Side-chain edits in a minibinder against a SOUL heme-binding protein

A phenylalanine set among prolines in a loop marks the site examined here on the target, a SOUL heme-binding protein from Clostridiaceae. The site also takes in a helix bearing aromatic and polar side chains. The binder is an 80-residue minibinder with three helices.

Target sequence: MGRYESPEYRVKEKEGAFEIREYQEYYVVKYKENEDPMNSGGFQTLFRYISKNNEKEAKISMTVPVIEKKEEEVYTMAFVLPKEHLHDIPLPKDKRLSIEKIEEGYYAAITFSGVSSGKVEKEQETRLKEWISKKGYEVSGETRVAYYNPPFIPGLFRRNEIWIPVRRSKE

Starting binder: QERGPDDLTIDEVFDLLYEIINRIWAGDTEGSRRRFQELLERTKRSNFGGEEDVAEVLIELLEMAVEAADLLERVLRALQ

The two are predicted to dock like this:
């Protein structure tokens, strides 16, 4: 739903479930772990940060999506920081957390629902990469998975996306 | 502030929440709404010793879990 703040973007191209988006810059609080964050308490750590466990003891509003990314041999999970905190972002107390600026840029996205598993995510990623190539773009960064619902939401009602950074193939 | 023996800590609420989620993912879905509802009520009644702001947000999350479990039960019943 549109009840929670999310990163702002303009749709540049749209074809069914596929979009090319121009995202404005935004900030995230990122948890990094050598194991799957769902099994390592990453969500709990991020949740505590937005609730009070930060240098300012501030409550930070919940946002969507939760962004997961695989960087080589590590998994990361990130919460988007709402705009109201951008001029004075509370520093995390937990050393596994970091604040990261995500620069404005172009992303290709595919929206899909249902149970999101490694196999399903890989299938959607493949579909998206084929579409990127067809539209005259090229991949410029690592794949992200964006979860708009908590894990206890039934798969039929979940909204998921794959995000891939892109740039135009031609000059 | 002094906490009672039946009060949950934030970490205990998360442990119980994940236990319920793991049962659902293992296929043990019967009673999920009841389990989430019971956890929600215990959380609302607990003294968190200064972590009430965290608990407030967690209550919102648990209310979503109860709604999701109710929906899951309706879907499973329709498939029989």

All structures and outcomes here are computed, with each verdict resting on a structure prediction model's interface score instead of an experiment. Each trial makes one edit to the parent, meaning the best binder so far, and is judged against it.

The first trial is Trp25Asp, in the binder's first helix. The starting design cannot be placed reliably on the target, so the tryptophan has no contacts to describe. The result is a large predicted gain, and the edit is carried forward. Asp25 rests against target Val115, hydrogen bonds to the backbone of Gly155 and forms a salt bridge with Arg158. A small acidic group probably suits this spot because both a backbone donor and a positive charge are within reach.

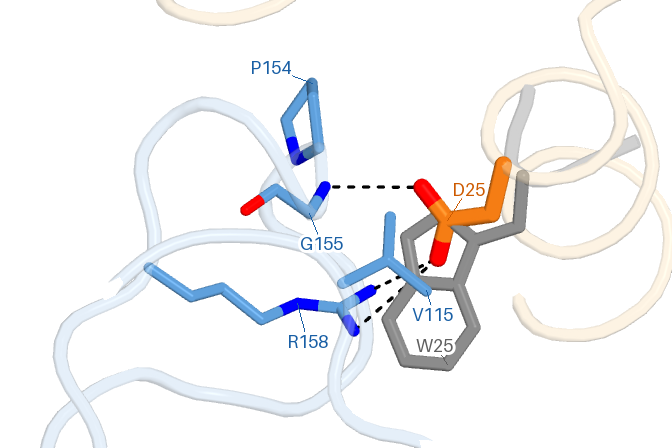
Trp25Asp with the old binder laid onto the new pose, showing the old side chain in gray, the new one in orange, and target Val115, Pro154, Gly155 and Arg158 in blue. In every panel, a dashed line is a polar contact in that particular model; the description keeps to bonds found in a majority of the models.

One helical turn away, Ile21Val shortens a side chain that lies against target Phe152, Ile153 and Pro154. The variant is inferior by the score. Valine keeps only Phe152, and new contacts elsewhere, from binder Met64 to target Met1 and binder Ala68 to target Phe157, do not compensate. Isoleucine's extra carbon seems to help it span this nonpolar stretch.

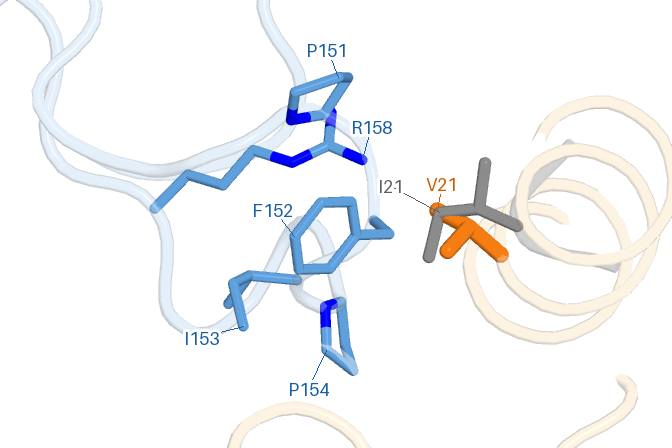
Ile21Val beside target Pro151, Phe152, Ile153, Pro154 and Arg158.

Asp11Phe, near the start of the first helix, replaces an aspartate that forms a salt bridge with target Arg48. A predicted loss follows. The ring only grazes target Gln44 and Arg48, although binder Tyr18 picks up target Phe152. The likely cost is a charge pair given up for very little packing.

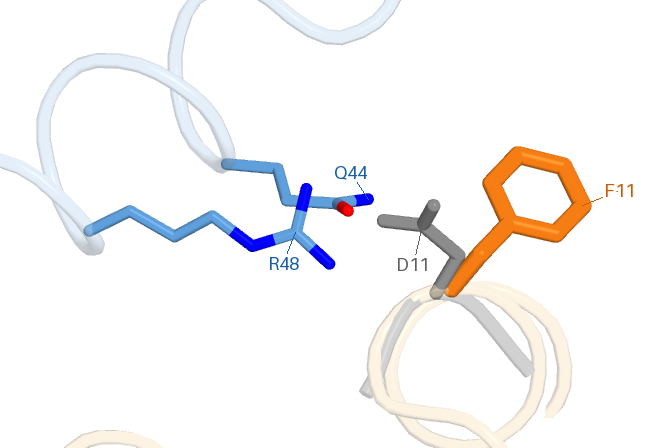
Asp11Phe with target Gln44 and Arg48.

In the middle of that helix, Tyr18Leu exchanges a ring that touches target Ser40 and Pro151 for a branched side chain. By the score, the parent is superior. Leucine makes only glancing contact with Pro151, which suggests that it lacks the reach needed here.

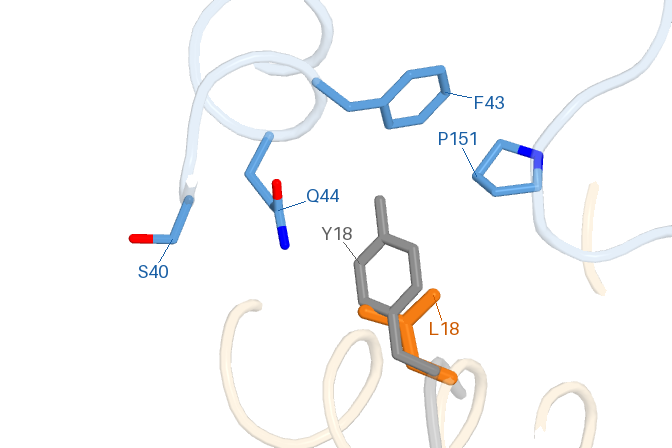
Tyr18Leu near target Ser40, Phe43, Gln44 and Pro151.

Phe14His alters a first-helix residue that sits against Phe43, Gln44 and Phe47 on the target's helix. The predicted loss is large. The binder no longer has a dependable placement, so no new contacts can be read. Histidine is smaller and more polar, and is probably a poor partner for the two target rings.

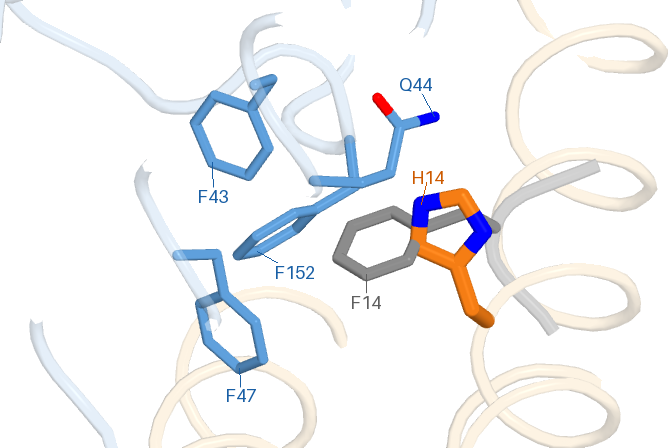
Phe14His with target Phe43, Gln44, Phe47 and Phe152.

Asp11Met puts a flexible, neutral side chain in place of the aspartate paired with target Arg48. It comes out inferior by the score. Like phenylalanine, methionine merely brushes target Gln44 and Arg48. Two different nonpolar shapes giving the same result point to the missing charge as the cause.

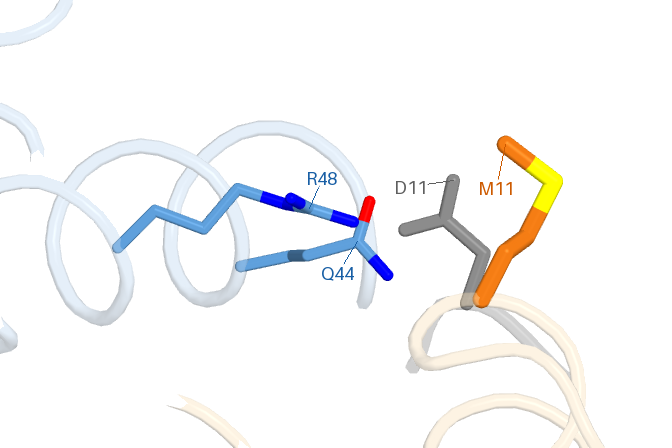
Asp11Met beside target Gln44 and Arg48.

On the binder's third helix, Ala68Leu enlarges a residue whose methyl group meets target Pro154. This brings a predicted loss. Leucine contacts target Ile153 instead, perhaps because the space beside the proline accommodates only a small group.

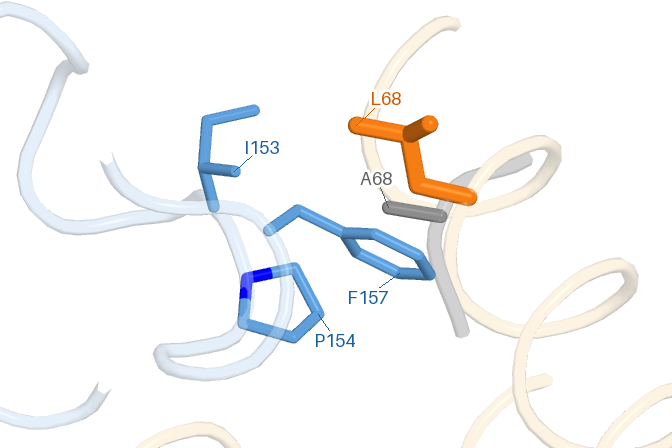
Ala68Leu near target Ile153, Pro154 and Phe157.

Next door, Ala69Trp places a bulky ring at a position with no consistent target contact. The variant is inferior to the parent by the score. Tryptophan hydrogen bonds to the backbone of target Phe152 and leans on Pro154, while binder Phe36 also reaches Phe152. However, binder Tyr18 loses target Pro151, and binder Ile21 loses target Ile153 and Pro154. The ring appears to make its contacts at the expense of better existing ones.

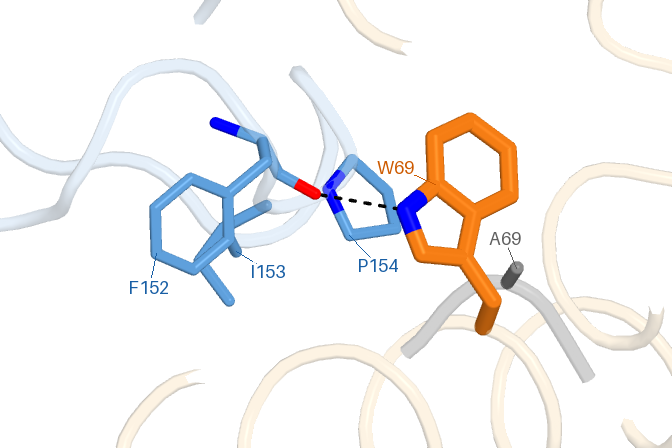
Ala69Trp with target Phe152, Ile153 and Pro154.

Val57Asp, earlier in the third helix, puts a charge where valine touches target Phe47, Ser51 and Lys59. It yields a predicted gain and becomes part of the parent. Aspartate keeps all three contacts, adding a hydrogen bond to Ser51 and a salt bridge with Lys59, and binder Tyr18 gains target Phe152. The benefit plausibly comes from engaging polar groups that valine could only lie against.

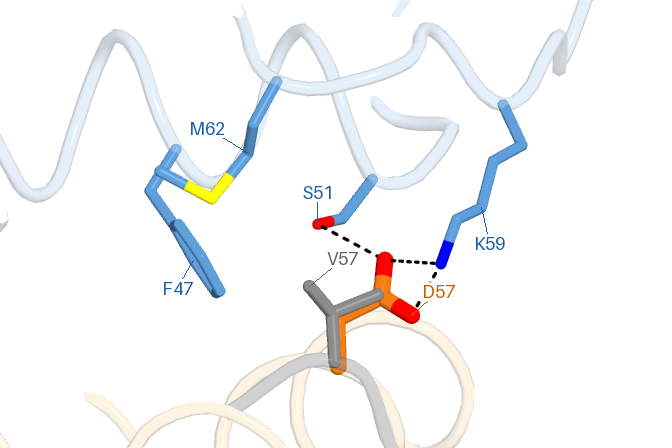
Val57Asp among target Phe47, Ser51, Lys59 and Met62.

A turn back along that helix, Val54Tyr enlarges a residue nestled against target Phe47, Arg48 and Ser51. The outcome is a predicted loss. Tyrosine retains those neighbors and hydrogen bonds to the backbone of target Gln44, but binder Ile10 loses contact with target Arg48. The larger ring may disturb the packing around that arginine.

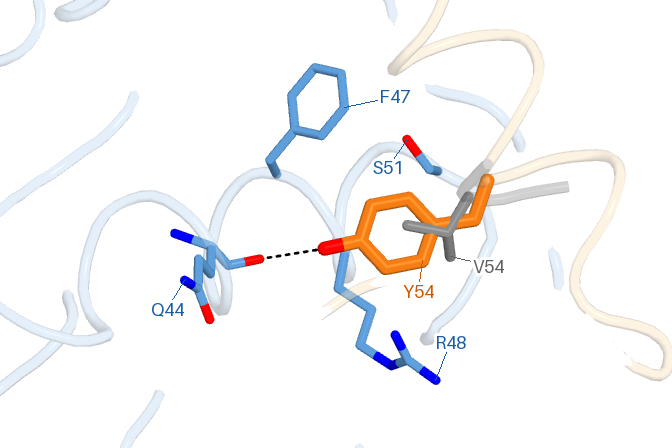
Val54Tyr with target Gln44, Phe47, Arg48 and Ser51.

Asp15Leu removes a first-helix charge that has no lasting contact with the target. The score is essentially unchanged, and the parent keeps its aspartate. Leucine finds no steady partner either, so this position probably contributes little to the interface.

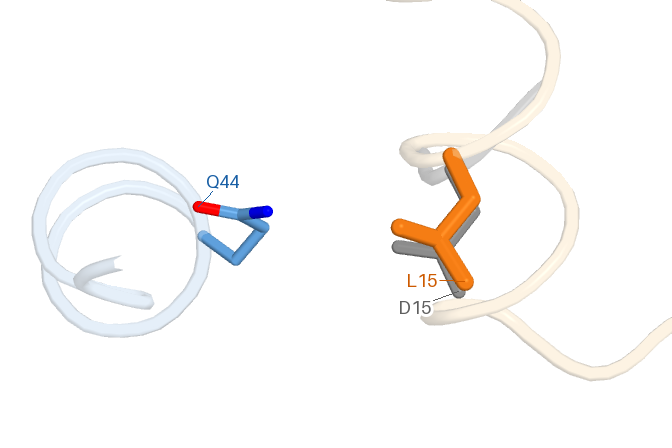
Asp15Leu shown with target Gln44.

Ile21Asn brings a polar amide to the position that touches target Phe152, Ile153 and Pro154. The parent remains superior by the score. Asparagine keeps Phe152 and hydrogen bonds to the backbone of target Pro151, and binder Met64 gains target Pro150. As with valine, though, Ile153 and Pro154 are lost, suggesting that covering them matters more than the added hydrogen bond.

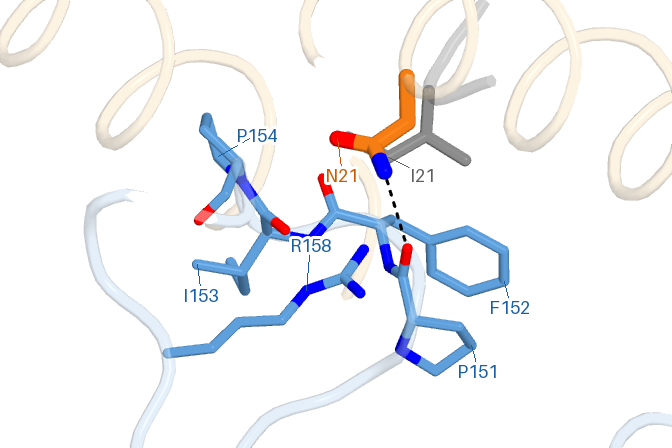
Ile21Asn beside target Pro151, Phe152, Ile153, Pro154 and Arg158.

Leu61Met changes a third-helix residue in contact with both target Phe47 and Phe152. The two designs are about level by the score, so leucine stays. Methionine holds both contacts and adds target Phe43. Either nonpolar chain seems adequate among these rings, and the extra contact brings no evident benefit.

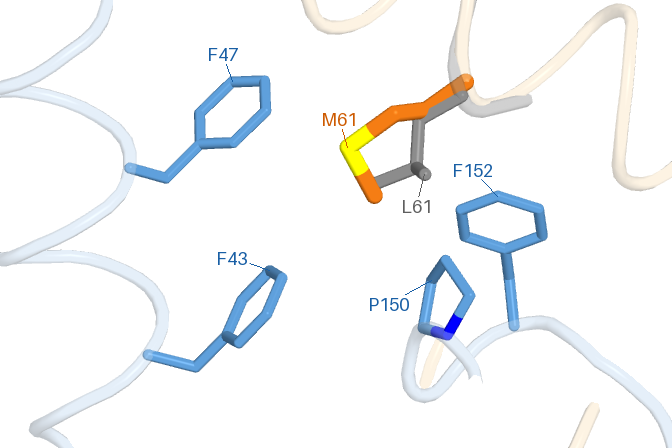
Leu61Met among target Phe43, Phe47, Pro150 and Phe152.

Phe14Thr removes the ring that, in the current parent, meets target Phe43, Gln44, Phe47 and Phe152. The variant is far inferior by the score. Threonine touches only Gln44, leaving all three target phenylalanines. Together with the histidine result, this suggests that a large nonpolar ring here anchors the interface.

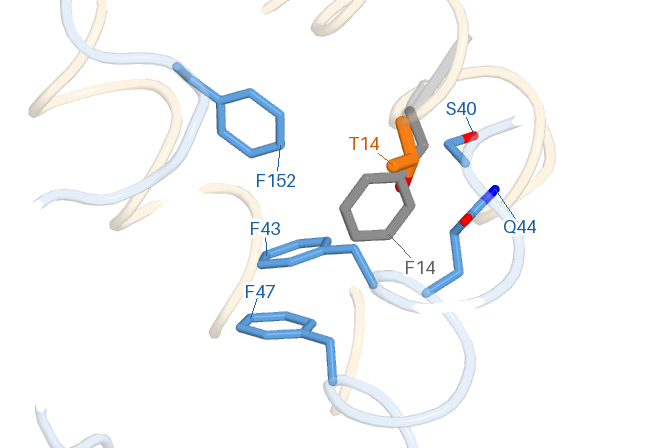
Phe14Thr with target Ser40, Phe43, Gln44, Phe47 and Phe152.

Leu17Gly deletes a first-helix side chain that rests on target Phe152. This is a predicted gain, and the edit is kept. Glycine itself hardly reaches Phe152, but binder Phe36 and Leu62 now contact that ring. Binder Leu61 shifts from target Phe152 to Pro151, which binder Tyr18 no longer touches. Glycine usually destabilizes a helix, but here the vacated space may let the target's ring settle deeper between the binder's helices.

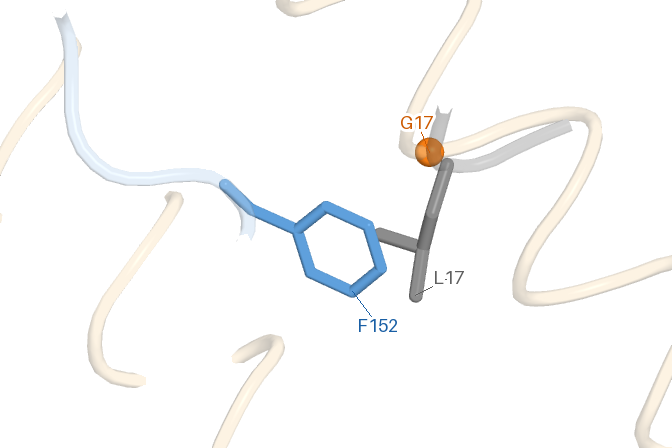
Leu17Gly next to target Phe152.

Asp57Tyr replaces the aspartate that touches target Phe47, hydrogen bonds to Ser51 and pairs with Lys59. The prediction shows no clear change, and aspartate is retained. Tyrosine gives up both polar bonds but still touches all three residues, adds target Ile50 and Met62, and hydrogen bonds to the backbone of Ile60. Binder Tyr18 also regains target Pro151. Broader packing and a different hydrogen bond apparently offset what is lost.

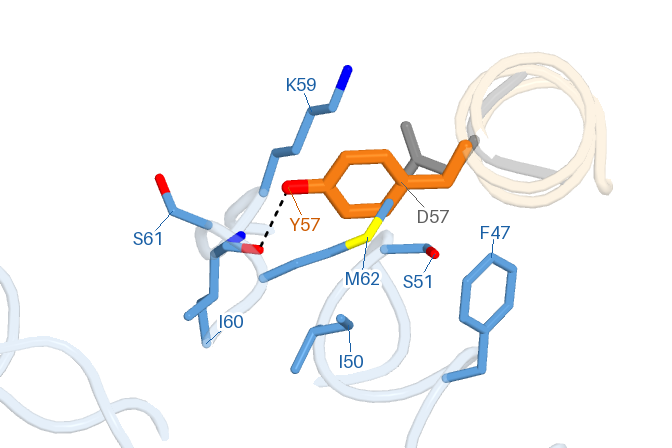
Asp57Tyr among target Phe47, Ile50, Ser51, Lys59, Ile60 and Met62.

The best design overall is Leu17Gly/Trp25Asp/Val57Asp, which is far superior to the start by the score and has a confidently predicted interface.

Final binder: QERGPDDLTIDEVFDLGYEIINRIDAGDTEGSRRRFQELLERTKRSNFGGEEDVAEDLIELLEMAVEAADLLERVLRALQ

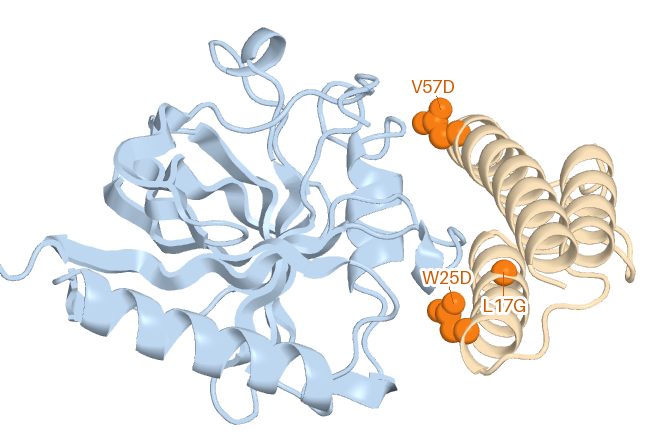
The final complex, with the target in pale blue, the binder in pale orange and the side chains that differ from the start as orange spheres.

The predictions favor a binder that gives the target's phenylalanines a closely fitted nonpolar surface. Binder Phe14 is central, meeting target Phe43, Phe47 and Phe152, while leucine or methionine serves at binder position 61. Binder Ile21 covers the target loop from Phe152 to Pro154, and tyrosine is preferred to leucine at binder position 18. Glycine is favored over leucine at binder position 17, probably because it leaves room for target Phe152.

Around this core, the predictions favor acidic partners for the target's basic residues: binder Asp25 for Arg158, Asp11 for Arg48 and Asp57 for Lys59, although a hydrogen-bonding tyrosine does about as well at 57. In the binder, they disfavor smaller or more polar residues at 14 and 21, nonpolar replacements at 11, tryptophan at 25, and added bulk at 54, 68 and 69, even where the new side chain brings a hydrogen bond of its own.